The target was the DUF2249 domain-containing protein from Roseateles, possibly a single domain of it.

Target sequence: MAELCLQGLDDCAAHERLLARFDALPLGHSLDLLAADDPQPLFFQLASARPGQFDWRYLEQGPTLWRVRLLRLAEAPPRPCQESCPCSLRGDR

Starting nanobody (VHH), numbered sequentially along the chain: DVQLQESGGGSVQAGGSLTLSCTASGLIFSIYIEGWYRQAPGKERELIATINSDGQTLYKDSVQGRFIITRDNTGDNTKSTVTLQMNRLKPEDTAVYYCNTWDRVELKETWGQGTRVTVSS

Backbone model:
Amino acid sequence: MAELCLQGLDDCAAHERLLARFDALPLGHSLDLLAADDPQPLFFQLASARPGQFDWRYLEQGPTLWRVRLLRLAEAPPRPCQESCPCSLRGDR
Amino acid sequence: DVQLQESGGGSVQAGGSLTLSCTASGLIFSIYIEGWYRQAPGKERELIATINSDGQTLYKDSVQGRFIITRDNTGDNTKSTVTLQMNRLKPEDTAVYYCNTWDRVELKETWGQGTRVTVSS
């Protein structure tokens, strides 16, 4: 069972770890995200970086534990963040 | 092939409401409408509302509580419709609004032409 604990990570570290772990997921496999707060901002960051490639399903919705199952739906087209660096703040060369 | 039809845009005064509609037709079992994006002038296109396979919804903070996404797969298995009800519109909601589809079999992404929403103060 693949899990990623987000506790103690700042937003940039959480995004970088999530993206690396998602990119390593085989098609049809899942990664569970565990957090103390709603990880919704990570959904939008991942959706910007890997549109259409995953399903995001809440399995536990707080108040003290949030669990999201991230399912890989498609093999990623090889589209790294062209305009965005890791952290998704801005894209530059 | 999947066909994508967006509708419902227009001009409205701040505080008003609009309902956007996105219909994808084709082999609906392989079709996934991810949600609604918008692109304001000079900005990148951003996902603002989505609905997953279980019907759970997610919203960007800027629209949370004002926008409602719903999905309707009723009727024949050749259509899927996703609706965005936009309430209490603000001038900063002015943008071209897009839906997109993802064909999980062909691994292709399709975008509509967009529908313009203008909110005047």
């Amino acid at each position: 069972m693949a899990e990623l604990c987000l506790q103690g990570l700042d937003d940039c570290a959480a995004h970088e770890r999530l993206l690396a772990r998602f990119d390593a997921l085989p098609l049809g496999h899942s990664l569970d995200l565990l957090a103390a707060d709603d990880p919704q901002p990570l959904f939008f960051q991942l959706a910007s970086a890997r549109p259409g490639q995953f399903d995001w399903r809440y399995l536990e919705q707080g108040p003290t534990l949030w669990r999201v199952r991230l399912l890989r739906l498609a093999e990623a087209p090889p589209r790294p963040c062209q305009e965005s660096c890791p952290c998704s703040l801005r894209g530059d060369r | 092939d999947v066909q994508l039809q967006e509708s419902g845009g227009g001009s409205v005064q701040a505080g008003g409401s609009l309902t956007l509609s996105c219909t994808a037709s084709g082999l609906i079992f392989s079709i996934y409408i991810e949600g609604w994006y918008r692109q304001a002038p000079g900005k990148e296109r951003e996902l603002i509302a989505t609905i997953n396979s279980d019907g759970q919804t997610l919203y960007k903070d800027s629209v949370q509580g004002r926008f409602i996404i719903t999905r309707d797969n009723t009727g024949d298995n050749t259509k899927s419709t996703v609706t965005l009800q936009m309430n209490r519109l603000k001038p900063e909601d002015t943008a071209v609004y897009y839906c997109n589809t993802w064909d999980r079999v062909e691994l292709k992404e399709t975008w509509g032409q967009g529908t313009r929403v203008t909110v005047s103060s």

All structures and binding outcomes here were computed predictions, and none was checked by experiment.

It would seem that S53D left predicted affinity for the target about where it was. Ser53, in the binder's CDR2, had made a hydrogen bond to target Asp55, whereas the aspartate found no steady partner. Binder Arg104 also lost contact with target Leu73. Neither loss had an evident cost, and the starting design was kept.

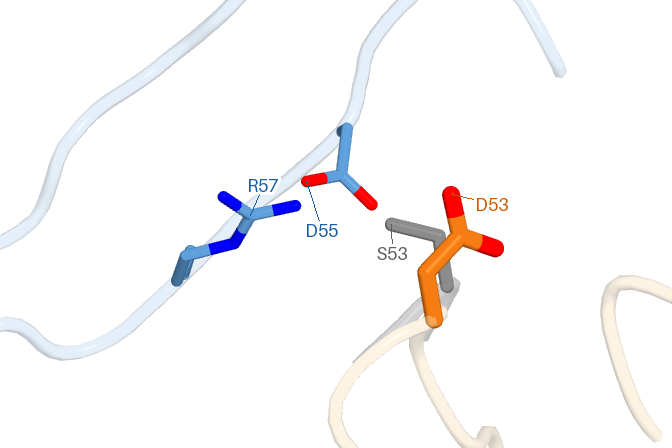
S53D, with the old side chain in gray, the new one in orange, and target Asp55 and Arg57 in blue. Dashes in these pictures mark polar contacts in a single prediction; the text follows the consensus of the predictions, so the two can differ.

For the L107E variant, predicted binding deteriorated. Leu107 in CDR3 had rested against target Ala74, a small nonpolar residue with little to offer a carboxylate. The glutamate made no lasting contact, the binder shifted, and its Arg104 came away from target Leu73.

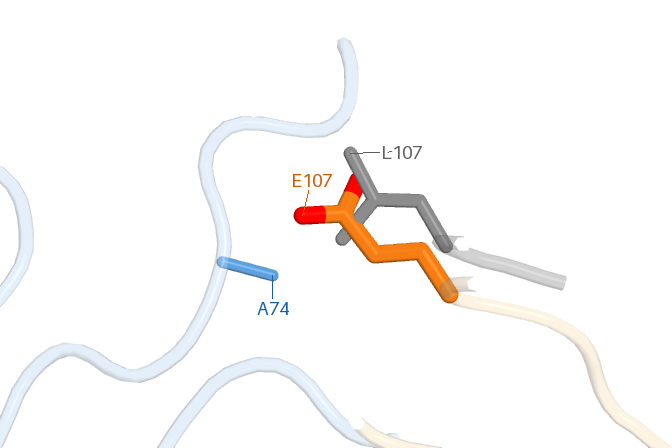
L107E beside target Ala74.

The Q56M variant's modelled grip on the target was looser than before. Gln56 in CDR2 had lain against target Tyr58 and hydrogen-bonded to its backbone. Methionine is similar in length but lacks the amide needed for that bond, a plausible cause, although the variant could not be placed reliably on the target.

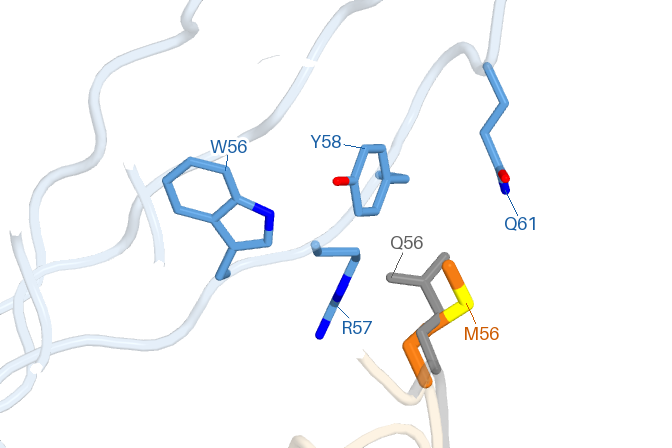
Q56M with target Trp56, Arg57, Tyr58 and Gln61.

Together, L58R and L107E appeared to leave predicted affinity far lower. Leu58 in CDR2 had nestled among target Gln40, Phe43, Phe44, Trp56 and Tyr58, a largely aromatic patch where burying a charge would probably be costly. No dependable binding arrangement emerged, and since L107E had already done harm alone, the blame could not go wholly to the arginine.

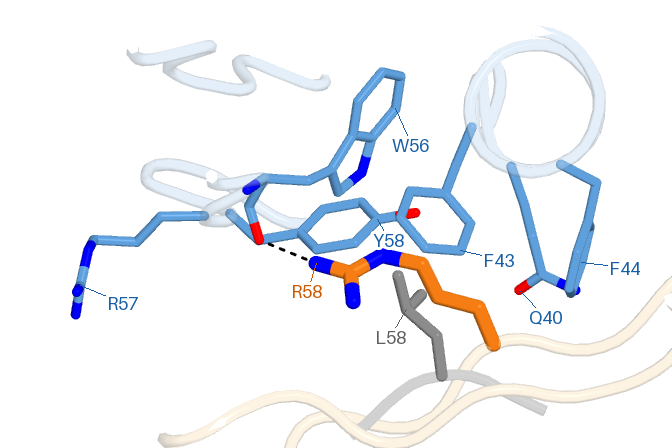
L58R with target Gln40, Phe43, Phe44, Trp56, Arg57 and Tyr58.

For the variant with L58F and L107T, computed binding deteriorated sharply. A larger, rigid ring replaced the binder's leucine in the aromatic patch, and a small polar residue replaced the one beside target Ala74. The modelled complex was too uncertain to show which mattered more.

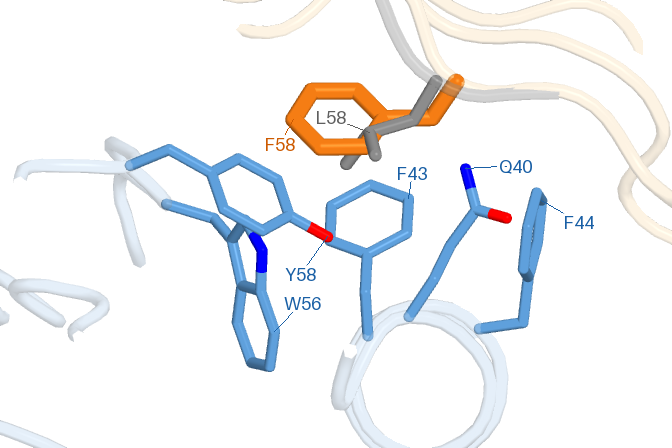
L58F with target Gln40, Phe43, Phe44, Trp56 and Tyr58.

With I33L and S53K, the predicted grip was tighter than before. Residue 33 in CDR1 had no steady target contact in either form, and Lys53 gave up the serine's hydrogen bond to target Asp55. However, the binder settled differently, and its framework Gln64 gained a hydrogen bond to target Gln40. The benefit may have come from this repositioning, though it could not be assigned to either replacement. Both were carried forward in the best design so far.

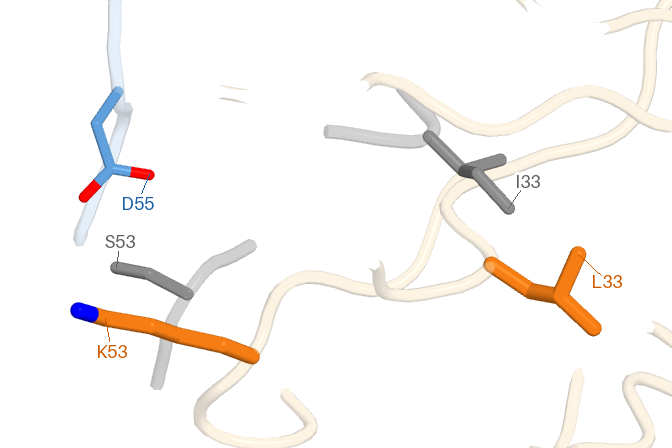
S53K and I33L with target Asp55.

It would seem that K53D left predicted affinity far higher. Where the lysine had lacked a partner, Asp53 formed a salt bridge with target Arg57, which also paired with binder Asp54. This apparently outweighed the loss of binder Asn52's hydrogen bond to the backbone of target Trp56, and the approach of the binder's positively charged Arg104 to Arg57.

The same aspartate had brought no gain in the S53D variant, which differed only in having Ile33. Leu33 may therefore have helped position the binder for the bridge. The design with Leu33 and Asp53 became the best design so far.

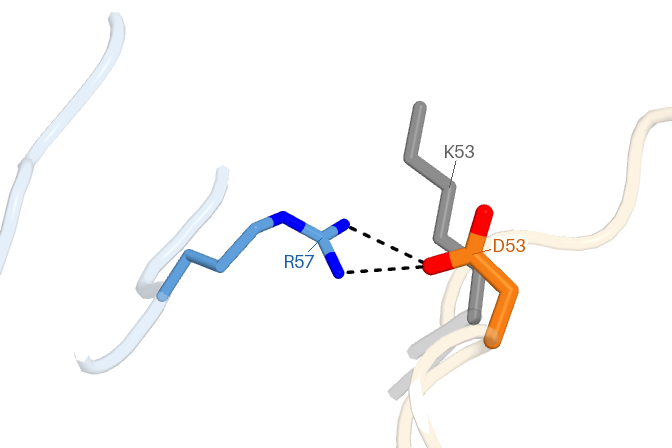
K53D beside target Arg57.

For the variant combining L33S and Y59F, binding was predicted to deteriorate greatly. Binder Leu33 had by now been grazing target Phe43, while the serine lay loosely by target Asp55 and Arg57. In CDR2, Phe59 only brushed target Gln40 and Phe44, without the backbone hydrogen bond that Tyr59 had made to Gln40. Phenylalanine has the same backbone, so that loss probably reflected the accompanying shift of the binder. Binder Tyr32 also left target Leu73, and binder Trp102 left target Pro51 and Gly52. A new contact between binder Arg104 and target Asp55 evidently did not compensate.

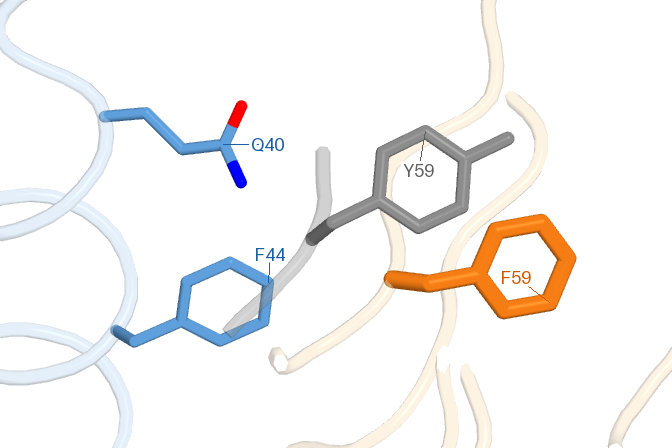
Y59F with target Gln40 and Phe44.

With L58F alone, the modelled grip was much looser than that of the best design so far. The ring still met target Phe43, Phe44, Trp56 and Tyr58, but no longer Gln40, and binder framework Leu47 lost contact with Phe43. Binder Tyr32 did gain a hydrogen bond to the backbone of target Gly52. The patch seemed to need leucine's shape as well as its hydrophobicity.

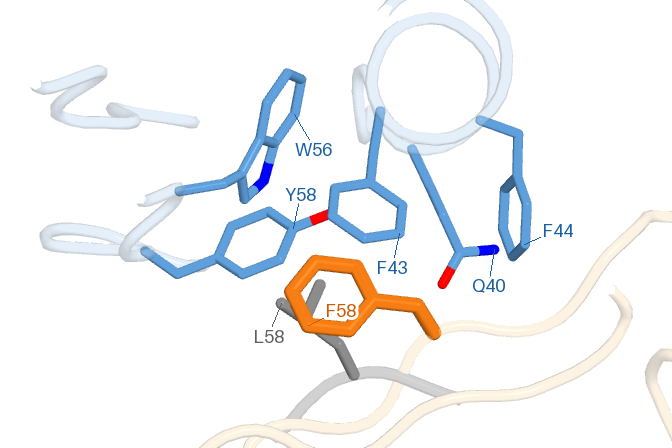
L58F among target Gln40, Phe43, Phe44, Trp56 and Tyr58.

R104N appeared to leave computed affinity far lower. Arg104 in CDR3 had sat near target Arg57, so removing its charge might have relieved a repulsion. Yet the asparagine only skimmed target Leu73, and binder Trp102 lost contact with target Pro51. The arginine may have supported the loop's conformation, but the contacts did not explain so large a drop.

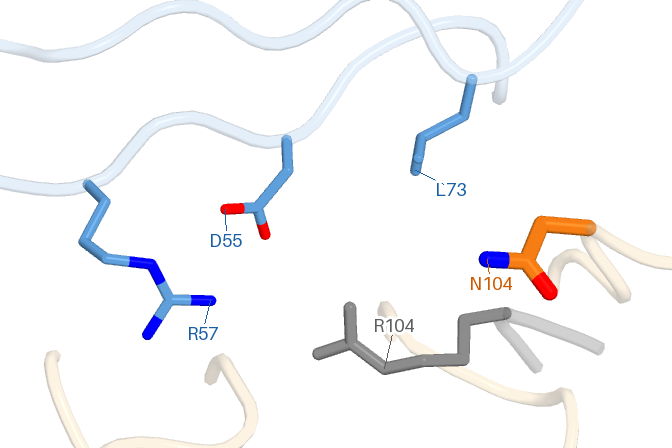
R104N with target Asp55, Arg57 and Leu73.

For the Q56F variant, predicted binding fell steeply. Phenylalanine still leaned on target Tyr58 but could not reproduce glutamine's hydrogen bond to its backbone, and the bond between binder Gln64 and target Gln40 disappeared too. Taken with Q56M, this suggested that nonpolar contact was no substitute for a polar link to this target strand.

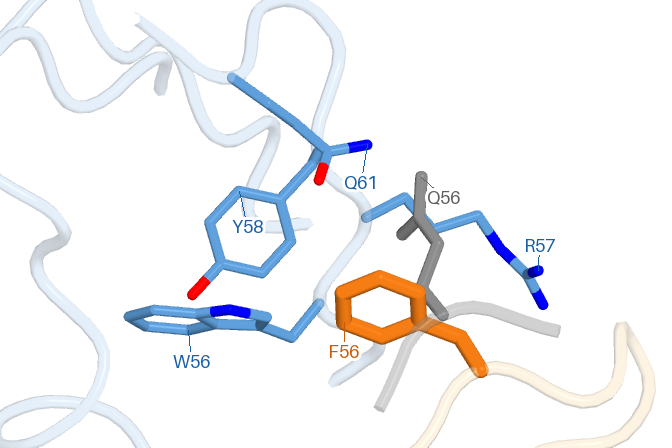
Q56F with target Trp56, Arg57, Tyr58 and Gln61.

The variant carrying N52G and T57Q had a far looser predicted grip. Both CDR2 residues had made only glancing contacts, Asn52 with target Trp56 and Arg57, and Thr57 with target Gln40. The variant had no reliable placement. Glycine's flexibility or the loss of the strand-favoring threonine might have unsettled CDR2, but the two effects could not be separated.

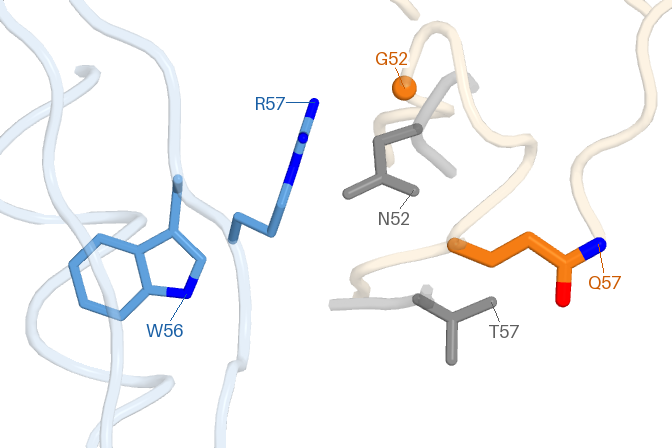
N52G and T57Q with target Trp56 and Arg57.

It would seem that D54P with L107R left predicted affinity much lower. Proline stayed against target Arg57 but could not keep Asp54's salt bridge. Binder Leu107 had been resting on target Leu73 and Ala74, whereas the arginine only brushed Ala74 and Glu75, and binder Trp102 parted from target Pro51. Binder Asn52 regained its bond to the backbone of target Trp56, and binder Arg104 moved clear of Arg57, but these changes were apparently not enough.

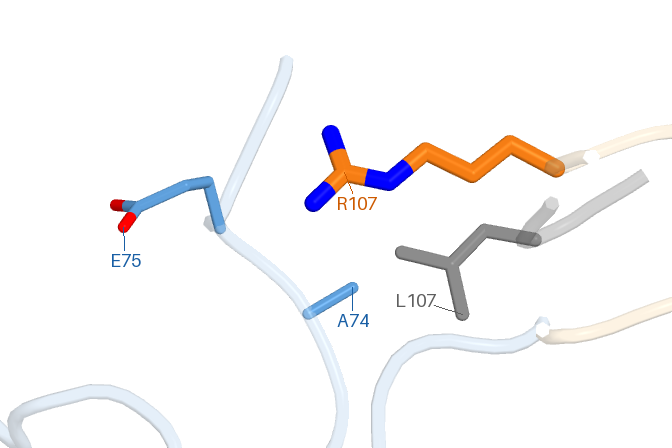
L107R with target Ala74 and Glu75, the old binder superimposed on the new pose.

For the variant with D53S and D54E, modelled binding deteriorated severely. Both salt bridges to target Arg57 vanished: Ser53 lay lightly by target Asp55, and Glu54 touched the arginine without pairing with its charge. Glutamate is one carbon longer than aspartate, so placement of the charge probably mattered. Binder Gln64 also lost its bond to target Gln40, and binder Glu44 came near the like-charged target Glu83. As in the preceding variant, the binder's Asn52 bond returned and its Arg104 left Arg57.

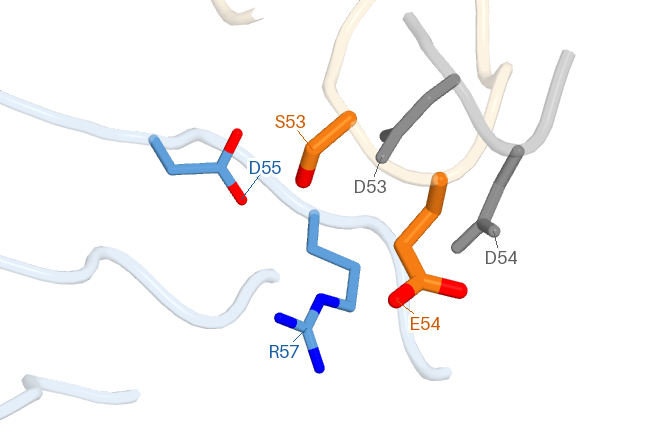
D54E and D53S with target Asp55 and Arg57.

The L58H variant's computed grip was far looser than before. Histidine put a polar, flat ring where the binder's leucine had fitted into the target's aromatic patch. No trustworthy complex was obtained, so a mismatch of shape and polarity remained an inference.

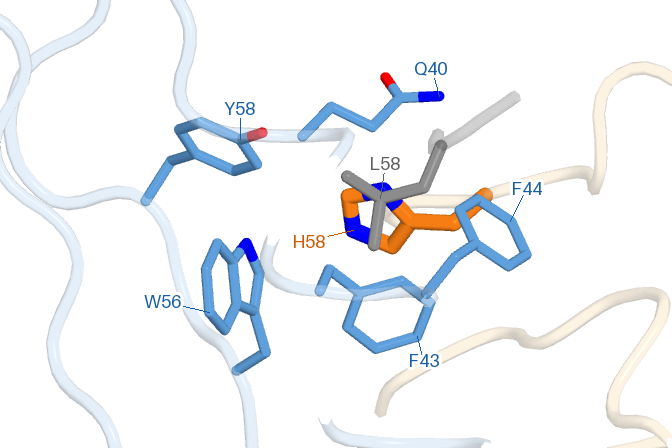
L58H with target Gln40, Phe43, Phe44, Trp56 and Tyr58.

L58W together with L107K seemed to leave predicted affinity far lower. Tryptophan may have been too bulky for a site that had already disfavored phenylalanine, while lysine put a charge where leucine had met target Leu73 and Ala74. The binder's position was again uncertain, and neither replacement was tested alone.

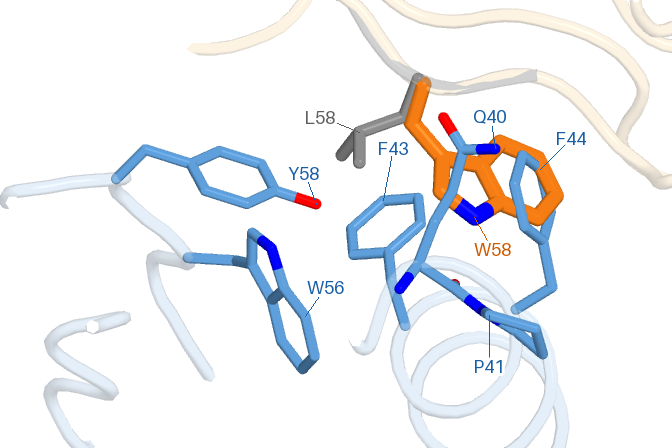
L58W with target Gln40, Pro41, Phe43, Phe44, Trp56 and Tyr58, the variant superimposed on the earlier design's pose.

For the Y32N variant, binding was expected to deteriorate. Tyr32 in CDR1 had lain against target Leu73. Asparagine made a hydrogen bond to target Asp55 instead, and binder Trp102 lost contact with target Pro51. The new bond probably did not repay the loss of nonpolar contact.

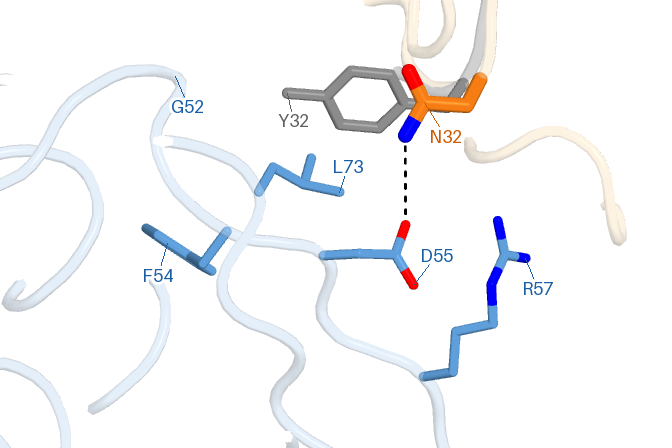
Y32N with target Gly52, Phe54, Asp55, Arg57 and Leu73.

The L107P variant's predicted grip was tighter than before. Proline gave up leucine's contacts with target Leu73 and Ala74 and made no steady ones of its own, so direct contact did not explain the gain. Glutamate here had also lacked contacts but had done harm, which suggested an effect particular to proline, perhaps its ring holding CDR3 in a favorable shape. The replacement was kept.

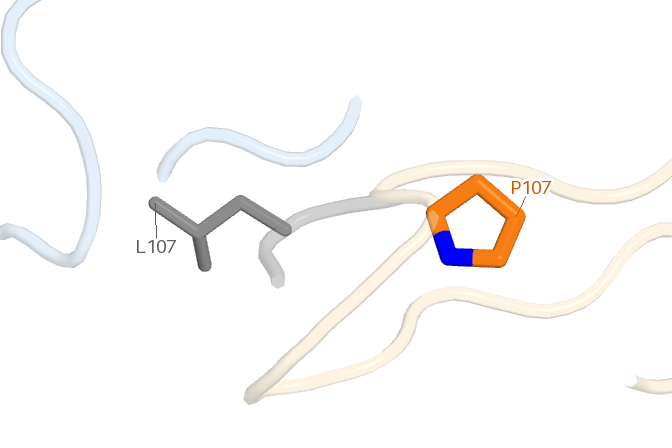
L107P, with the old binder superimposed on the new pose and no target residue near enough to draw.

The best design overall carried I33L, S53D and L107P. It was predicted to bind far better than the starting design, and its interface was modelled with confidence.

Final sequence: DVQLQESGGGSVQAGGSLTLSCTASGLIFSIYLEGWYRQAPGKERELIATINDDGQTLYKDSVQGRFIITRDNTGDNTKSTVTLQMNRLKPEDTAVYYCNTWDRVEPKETWGQGTRVTVSS

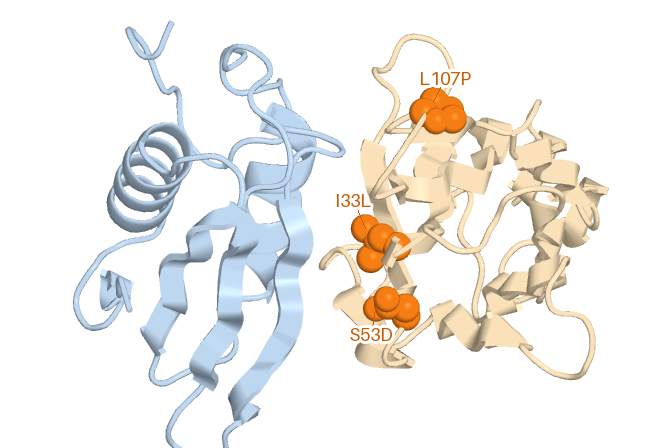
The whole final complex, with the target in pale blue, the binder in pale orange and the side chains that differ from the start as orange spheres.

The predictions favored a binder anchored by CDR2. Its Leu58 sat against target Gln40, Phe43, Phe44 and Tyr58, with binder Leu47, Thr50 and Lys60 helping to cover the phenylalanines. Aspartates at binder positions 53 and 54 paired with target Arg57, the former only when leucine occupied position 33. Binder Gln56 supplied an amide for the backbone of target Tyr58, while binder Gln64 and the backbone of Tyr59 bonded to target Gln40.

The other loops contributed large aromatic side chains: Tyr32 against target Phe54, Asp55 and Leu73, and Trp102 against target Ala47, Pro51, Gly52 and Phe54. The predictions also favored proline at binder position 107 and keeping Arg104, despite its like-charged neighbor. They disfavored rings or charge at binder position 58, nonpolar replacements at 56, a small polar residue at 32, glutamate at 107, and changes that broke the aspartates' salt bridges to target Arg57.